The target is a Nif11 domain-containing protein.

Target sequence: MITRDTLASQLRDYLQRRITRAALVDWAEHAMMDEEFDNQDFETIREITGRLGLADVREFGLTWEDFEGYLSRLGYRAKVDVVQAS

Starting antibody Fv, numbered sequentially along each chain: VH: QVQLLESGAELARPGASVKLSCKASGYTFTSSYMQWVRQRPGQGLEWIGAIYTSSGDTRYSQKFKGKATLTADTSSSTASMQLSSLASEDSAVYYCARGALFMVYWGQGTSVTVSS VL: DIQMTQSPSSLSASLGGKVTITCKANQDIKNFLAWYQHKPGKGPRLLIYYASKLLSGISSRFSGSGSGRDYSFSISNLEPEDAATYYCLQALTFPDTFGGGTKLEIK

Backbone model:
Amino acid sequence: MITRDTLASQLRDYLQRRITRAALVDWAEHAMMDEEFDNQDFETIREITGRLGLADVREFGLTWEDFEGYLSRLGYRAKVDVVQAS
Amino acid sequence: QVQLLESGAELARPGASVKLSCKASGYTFTSSYMQWVRQRPGQGLEWIGAIYTSSGDTRYSQKFKGKATLTADTSSSTASMQLSSLASEDSAVYYCARGALFMVYWGQGTSVTVSS
Amino acid sequence: DIQMTQSPSSLSASLGGKVTITCKANQDIKNFLAWYQHKPGKGPRLLIYYASKLLSGISSRFSGSGSGRDYSFSISNLEPEDAATYYCLQALTFPDTFGGGTKLEIK
């Protein structure tokens, strides 16, 4: 089942580079075909999941602002730390 | 650039089978599914089915169960549709399209003509 | 299966004019609806997704609206290249289903 939290975890894992863009797209496409979506927030989580399934397509490429917006709609905020590489 | 290159026109006799192909490029083939749609002469668009290219899992419109068989070859990034037991009603243009929620990229279409 | 009733089946309109096409679902499809343009010899082109969202690079002369079971698509300031057949598609549940199409002729 896809919920606010399972979707947010996929977004987090992508932004943290734990999964690739291809893996995020793969997860989203599988979810749209084979998973049930939580009736709570159904329209929001399905819309975002469907949009992620196109994230590797140039016309649908996602920006940082897009991901911030999705996380916000799911009840989350993102922070970025910039650290010295050495 | 995402491109879906469909195979060339087919001319077949009633009762024969044909296999249509759709070669994908410009995206990760195994990270999405491919849908198939047809248009008969003078008719609207009809959804045929979809295949999740990573697993090979398929879904079909009830009308096309037993008529269409969807497969995918990940080594060549090619989705295929076999149409069996062809009849004149199967004469149409057949499209492949990429996307789960919405079909964003479409092939140019493959014309299939079934004649005696 | 979700059935989509699209109307009108055909219409004719003048350059610079406006047309509106409707689709009605037999159940609530929660805005999971798309609009496509189809010209002979080409694959269909996605114009609008999620009922009202314009695809990047598509003219703002195209618009969509609606909710529940009732959806509308409009083209304003008609141009010659708008002559095509337009289809709605529901994407709430498998299997996806198209409306019957609307053939638009520009005079």

All structures and binding effects here come from computation, not measurement.

## Candidate 1

Could VH R to Y at position 98, with VL A to Y at position 91, weaken the interaction with the target?

Prediction: Yes, it likely weakens it, so the starting design remains the reference. VH R98 forms a salt bridge with target D56 and hydrogen-bonds to the backbone of target G53, while the VL A91 backbone bonds to target R46. Lost charge or added bulk could be responsible, but the variant has no reliable pose.

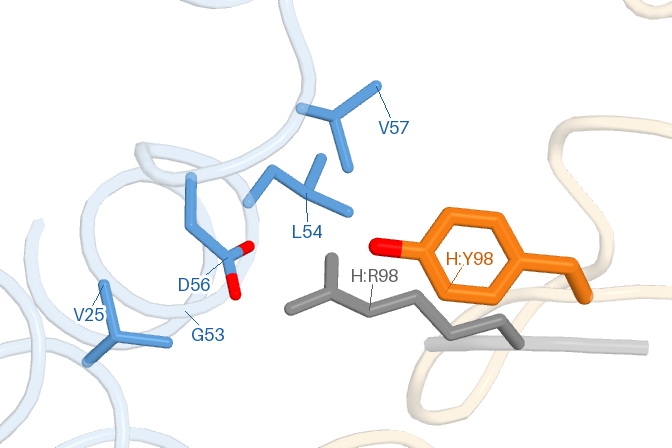
VH R to Y at position 98 near target G53 and D56, with the old side chain gray, the new one orange and target residues blue. Throughout, dashed lines are the polar contacts of just the one model drawn; only those that persist from model to model count as bonds in the text.

## Candidate 2

How does VH D to L at position 57 affect complex formation?

Prediction: It should leave complex formation about the same, and the reference stays. Leucine removes a negative charge near target D34 and rests against target M33 and D34. These seemingly helpful contacts do not explain the flat result.

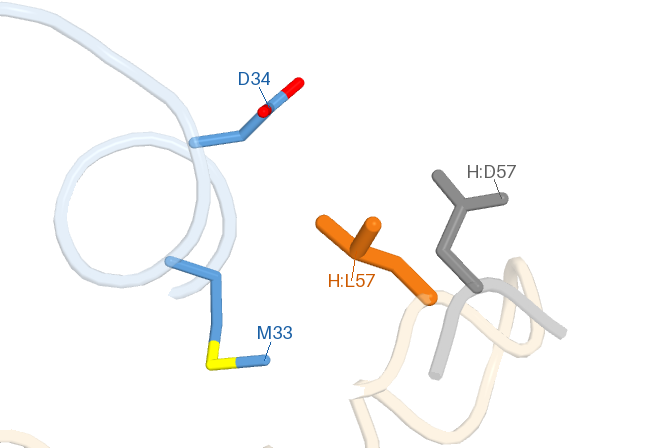
VH D to L at position 57 beside target M33 and D34.

## Candidate 3

Is VH R to Y at position 98, with VH L to I at position 101, expected to enhance or reduce affinity?

Prediction: Expected to reduce it. In the reference, VH L101 lies against target M32 and G50; the new contacts are uncertain. Both candidates with VH Y98 fare worse, hinting that the salt bridge to target D56 matters, though neither isolates it.

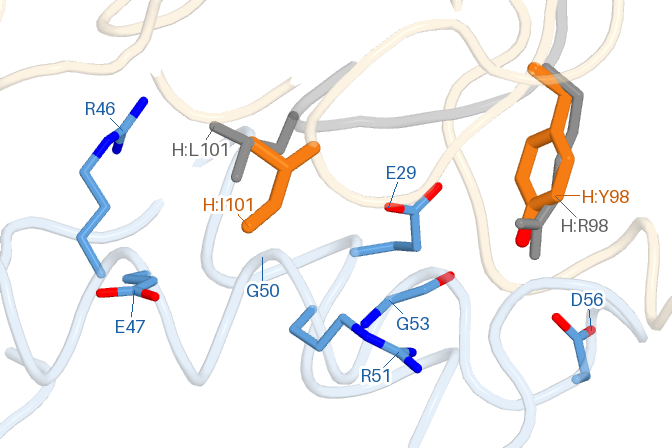
VH L to I at position 101 and R to Y at position 98, overlaid on the reference pose near target G50, G53 and D56.

## Candidate 4

Is VL F to V at position 32 predicted to strengthen or weaken binding?

Prediction: Predicted to weaken it. The VL F32 ring lies across target E43, R46 and E47. Valine may be too short to cover this stretch of helix, although the variant cannot be placed with confidence.

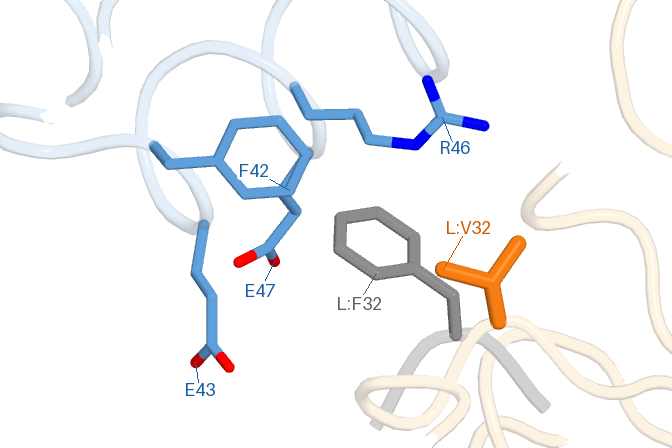
VL F to V at position 32 beside target E43, R46 and E47.

## Candidate 5

Is VH L to E at position 101 positive, negative or null for affinity?

Prediction: Positive, most likely, and this becomes the reference. Glutamate keeps leucine's contact with target M32, gives up target G50 and gains a salt bridge with target R46. The site appears to suit a side chain with a carbon stem for packing and a negative tip to meet the arginine.

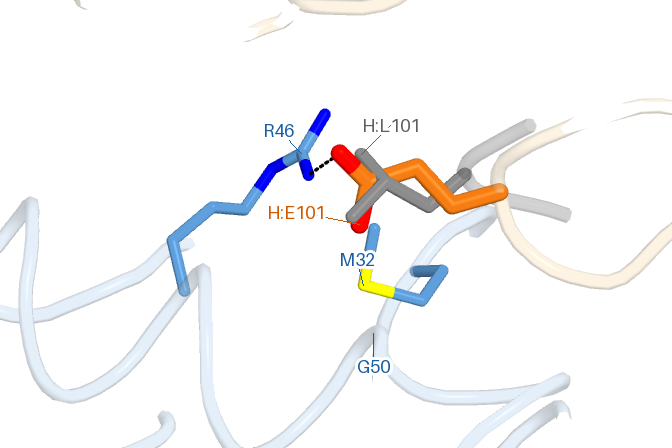
VH L to E at position 101 among target M32, R46 and G50.

## Candidate 6

What do VL F to L at position 32 and VL Y to Q at position 50 mean for target engagement?

Prediction: Probably weaker engagement. In the reference, VL F32 covers target R46 and E47, while VL Y50 touches that glutamate and hydrogen-bonds to its backbone. No dependable pose emerges, but losing two broad aromatic surfaces is a plausible cause.

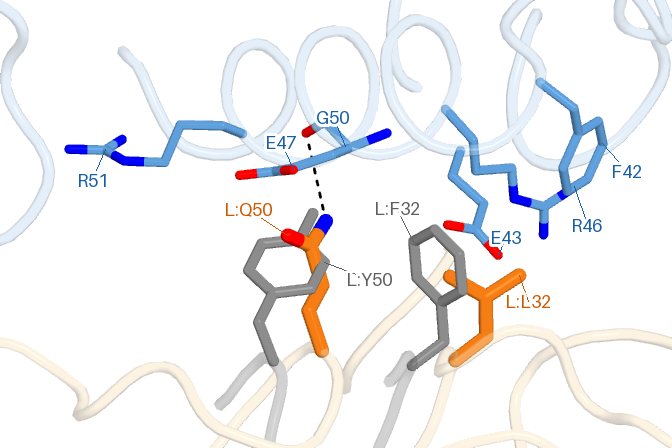
VL Y to Q at position 50 and F to L at position 32 near target R46, E47 and R51.

## Candidate 7

Could VH Y to W at position 33, with VH E to N at position 101, weaken the interaction?

Prediction: Yes, it likely does. VH Y33 sits against target E29 and M33, where tryptophan may be too bulky. Neutral asparagine also cannot replace the salt bridge from VH E101 to target R46. The new arrangement is unclear, and either mutation could contribute.

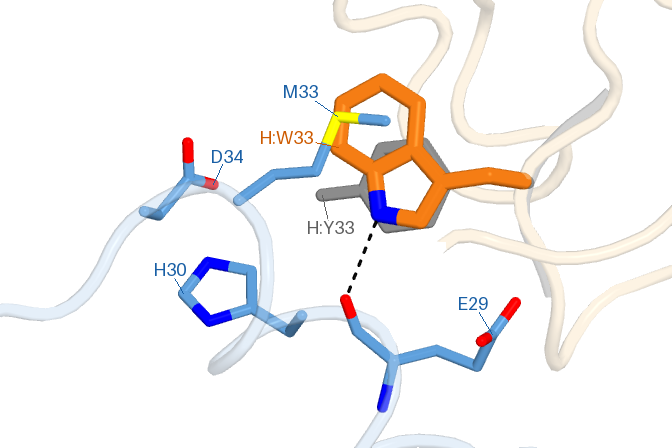
VH Y to W at position 33 near target E29, H30 and M33.

## Candidate 8

How do VH D to Y at position 57, VL Y to F at position 50 and VL L to Y at position 92 affect complex formation?

Prediction: Complex formation is predicted to be strongly disfavoured. Phenylalanine lacks the hydroxyl with which VL Y50 can bond to the target E47 backbone. Larger rings also replace VL L92, which touches target F42, and VH D57, near target D34. Without a trustworthy pose, the cause remains open.

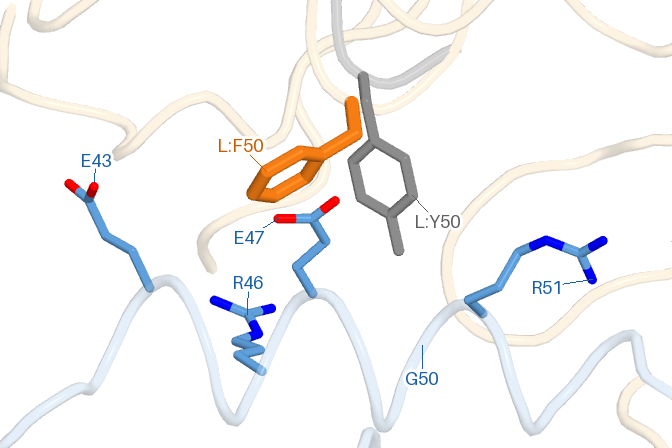
VL Y to F at position 50 near target E47, G50 and R51.

## Candidate 9

Are VH Y to F at position 33, VH Y to F at position 52 and VL S to G at position 56 expected to enhance or reduce affinity?

Prediction: Expected to reduce it greatly. VH Y33 contacts target E29 and M33, VH Y52 hydrogen-bonds to target D26, and VL S56 only grazes target E59. Removing hydroxyls may cost polar contacts and glycine may loosen its loop, but the variant's placement is too uncertain to tell.

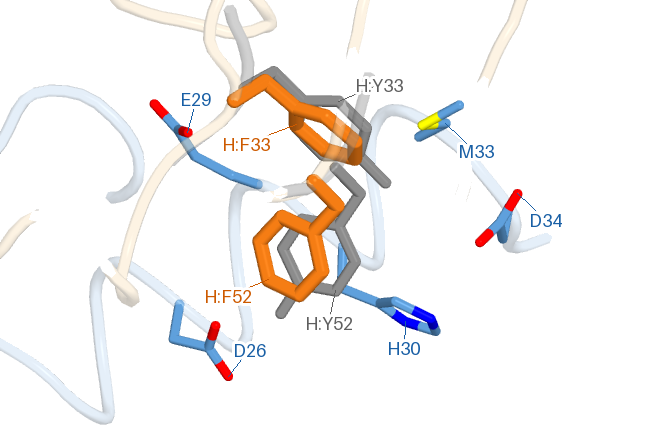
VH Y to F at positions 33 and 52 near target D26, E29, H30 and M33.

## Candidate 10

Is VH A to V at position 100, with VL K to L at position 30, predicted to strengthen or weaken binding?

Prediction: Predicted to strengthen it, and both mutations enter the reference. VH V100 keeps its backbone hydrogen bond to target E29 and touches target M32 and M33 instead of G53 and L54. VL L30 meets target F42 and E43, as lysine does. Better nonpolar packing at either site may outweigh two lost hydrogen bonds, from VH S32 to target E29 and from VL Y50 to target E47.

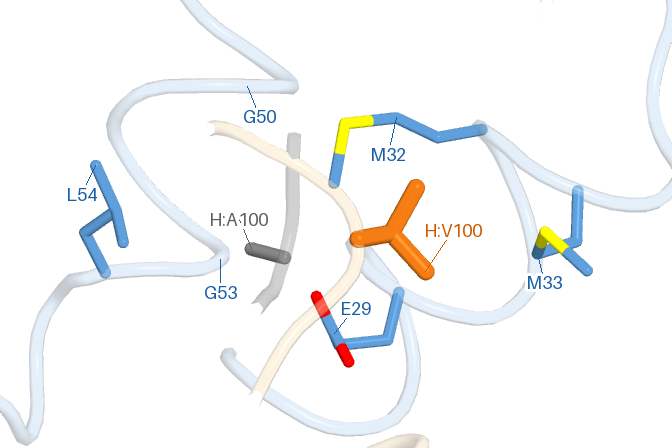
VH A to V at position 100 among target E29, M32, M33 and L54.

## Candidate 11

Are VH S to T at position 32, VH Y to I at position 52 and VH D to L at position 57 together positive, negative or null for affinity?

Prediction: Strongly positive, most likely, and all three join the reference. VH I52 trades tyrosine's hydrogen bond to target D26 for packing against target E29, H30 and M33. VH L57 adds contact with target M33 and D34, while VH T32 touches target E29 less than serine does. VH S31 and S54 gain hydrogen bonds to target D26, and target E29 now bonds to VH S31 instead of the VH V100 backbone.

A nonpolar cluster around target M33 may explain the gain. VH L57 alone makes little difference in candidate 2, so any benefit from it seems to depend on its surroundings.

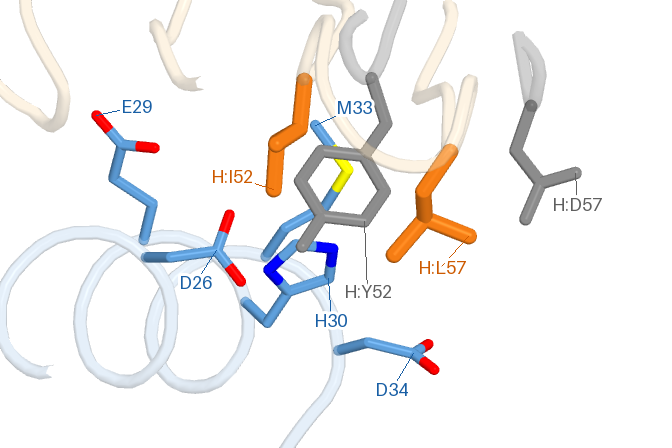
VH Y to I at position 52 and D to L at position 57 beside target E29, H30, M33 and D34.

## Candidate 12

What does VL F to M at position 94 mean for target engagement?

Prediction: Probably no real change, so the reference keeps VL F94. Both side chains touch target M33, suggesting that either nonpolar group serves. Elsewhere, VH R98 gains a hydrogen bond to the target backbone and VH R59 loses one.

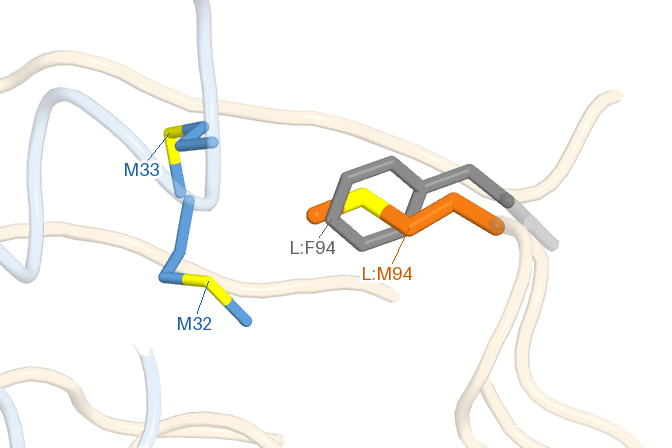
VL F to M at position 94 beside target M32 and M33.

## Candidate 13

Could VH Y to L at position 33, VH V to A at position 100 and VL Y to N at position 49 weaken the interaction?

Prediction: Yes, it likely weakens greatly. In the reference, VH Y33 covers target E29 and M33, VH V100 meets target E29, M32, G53 and L54, and VL Y49 leans on target F60. Shrinking all three probably removes packing, though no convincing pose confirms this.

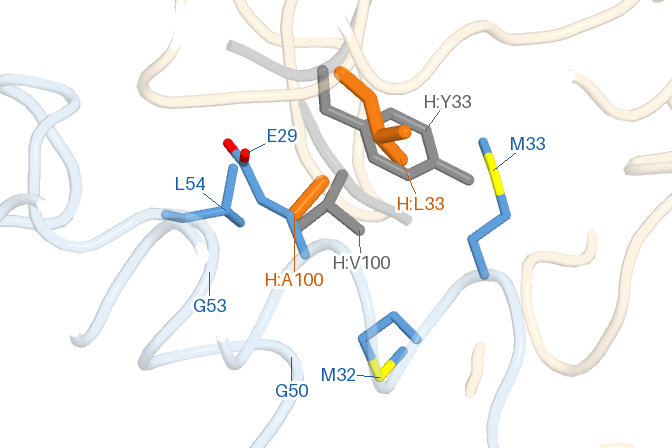
VH V to A at position 100 and Y to L at position 33, overlaid on the reference pose near target E29, M32, M33 and L54.

## Candidate 14

How do just VH Y to L at position 33 and VH V to A at position 100 affect complex formation?

Prediction: Complex formation is predicted to be disfavoured. VH L33 still reaches target E29 and M33, but VH A100 retains only target G53, and VL Y50 and K53 lose their hold on target E47. The setback is smaller than in candidate 13, suggesting that VL Y49 matters, at least in this background.

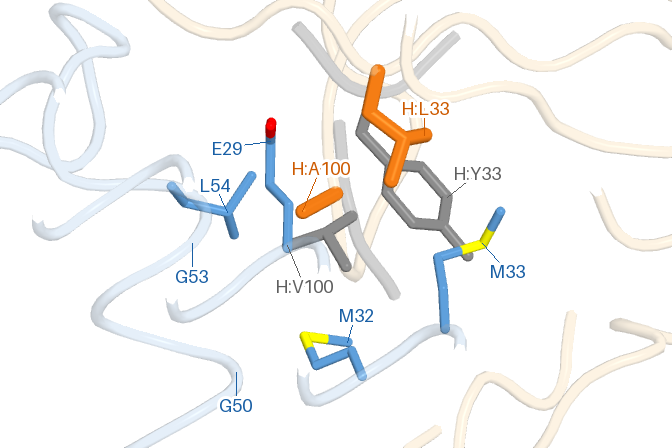
VH V to A at position 100 and Y to L at position 33 near target E29, M33 and G53.

## Candidate 15

Is VH V to A at position 100, with VL L to K at position 55, expected to enhance or reduce affinity?

Prediction: Expected to reduce it sharply. The binder adopts a different pose: VH A100 meets target F37 and R46, away from valine's partners, and VL K55 touches target M33 rather than E59 and F60. Less packing, together with a charge where leucine meets target F60, may destabilize the original arrangement.

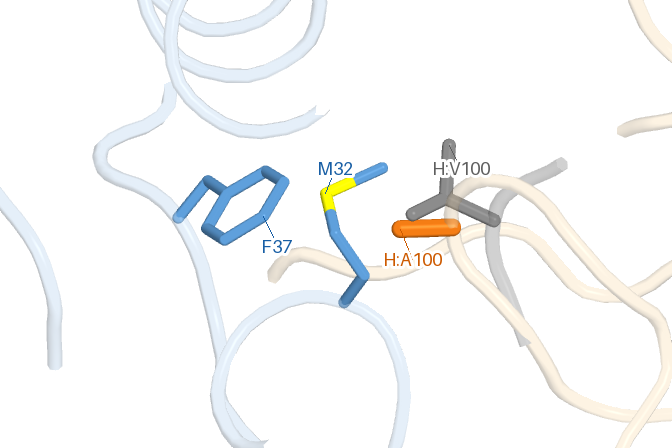
VH V to A at position 100 near target M32 and F37, with the old binder overlaid on the new pose.

## Candidate 16

Are VH Y to K at position 33, VH T to S at position 58 and VH G to T at position 99 predicted to strengthen or weaken binding?

Prediction: Predicted to weaken it greatly. VH K33 keeps target M33 but swaps packing against target E29 for a backbone hydrogen bond. VH S58, like threonine, only brushes target M33. VH T99 gains contact with target L54 and V57, while VH V100 loses target L54 and VH S31 loses its bonds to target D26 and E29. The missing ring or a crowded loop could be responsible.

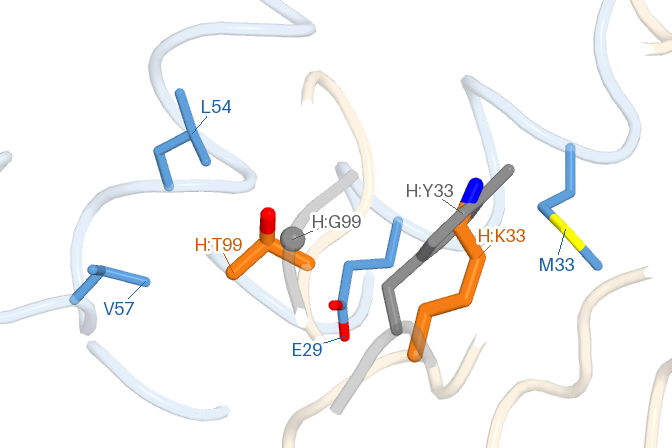
VH Y to K at position 33 and G to T at position 99 near target E29, M33, L54 and V57.

## What does this target want from a binder?

Candidate 11 is the best design overall, predicted to bind far better than the start. It carries VH T32, I52, L57, V100 and E101, plus VL L30.

Final sequence: VH: QVQLLESGAELARPGASVKLSCKASGYTFTSTYMQWVRQRPGQGLEWIGAIITSSGLTRYSQKFKGKATLTADTSSSTASMQLSSLASEDSAVYYCARGVEFMVYWGQGTSVTVSS VL: DIQMTQSPSSLSASLGGKVTITCKANQDILNFLAWYQHKPGKGPRLLIYYASKLLSGISSRFSGSGSGRDYSFSISNLEPEDAATYYCLQALTFPDTFGGGTKLEIK

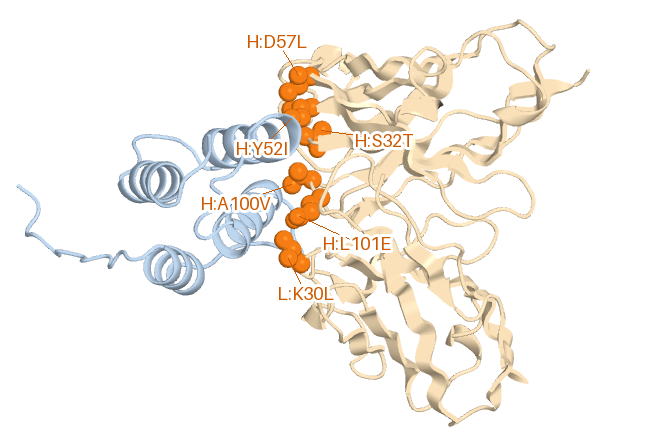
The final complex, with the target pale blue, the binder pale orange and side chains that differ from the start as orange spheres.

The predictions favour nonpolar packing around target M32 and M33, supplied by aromatic VH Y33, aliphatic VH I52, L57 and V100, and either phenylalanine or methionine at VL position 94. They also favour paired charges, most clearly VH E101 with target R46, alongside VH R98 with target D56 and VL K53 with target E47. Small polar VH S31 and S54 bond to target D26, the rings of VL F32 and Y50 cover target R46 and E47, and VL Y49 and L55 flank target F60.

The predictions argue against shrinking VL F32. On the less direct evidence of combined mutations, they also discourage replacing VH Y33 or VL Y49 and Y50, trimming VH V100, breaking the salt bridges, or putting lysine at VL position 55.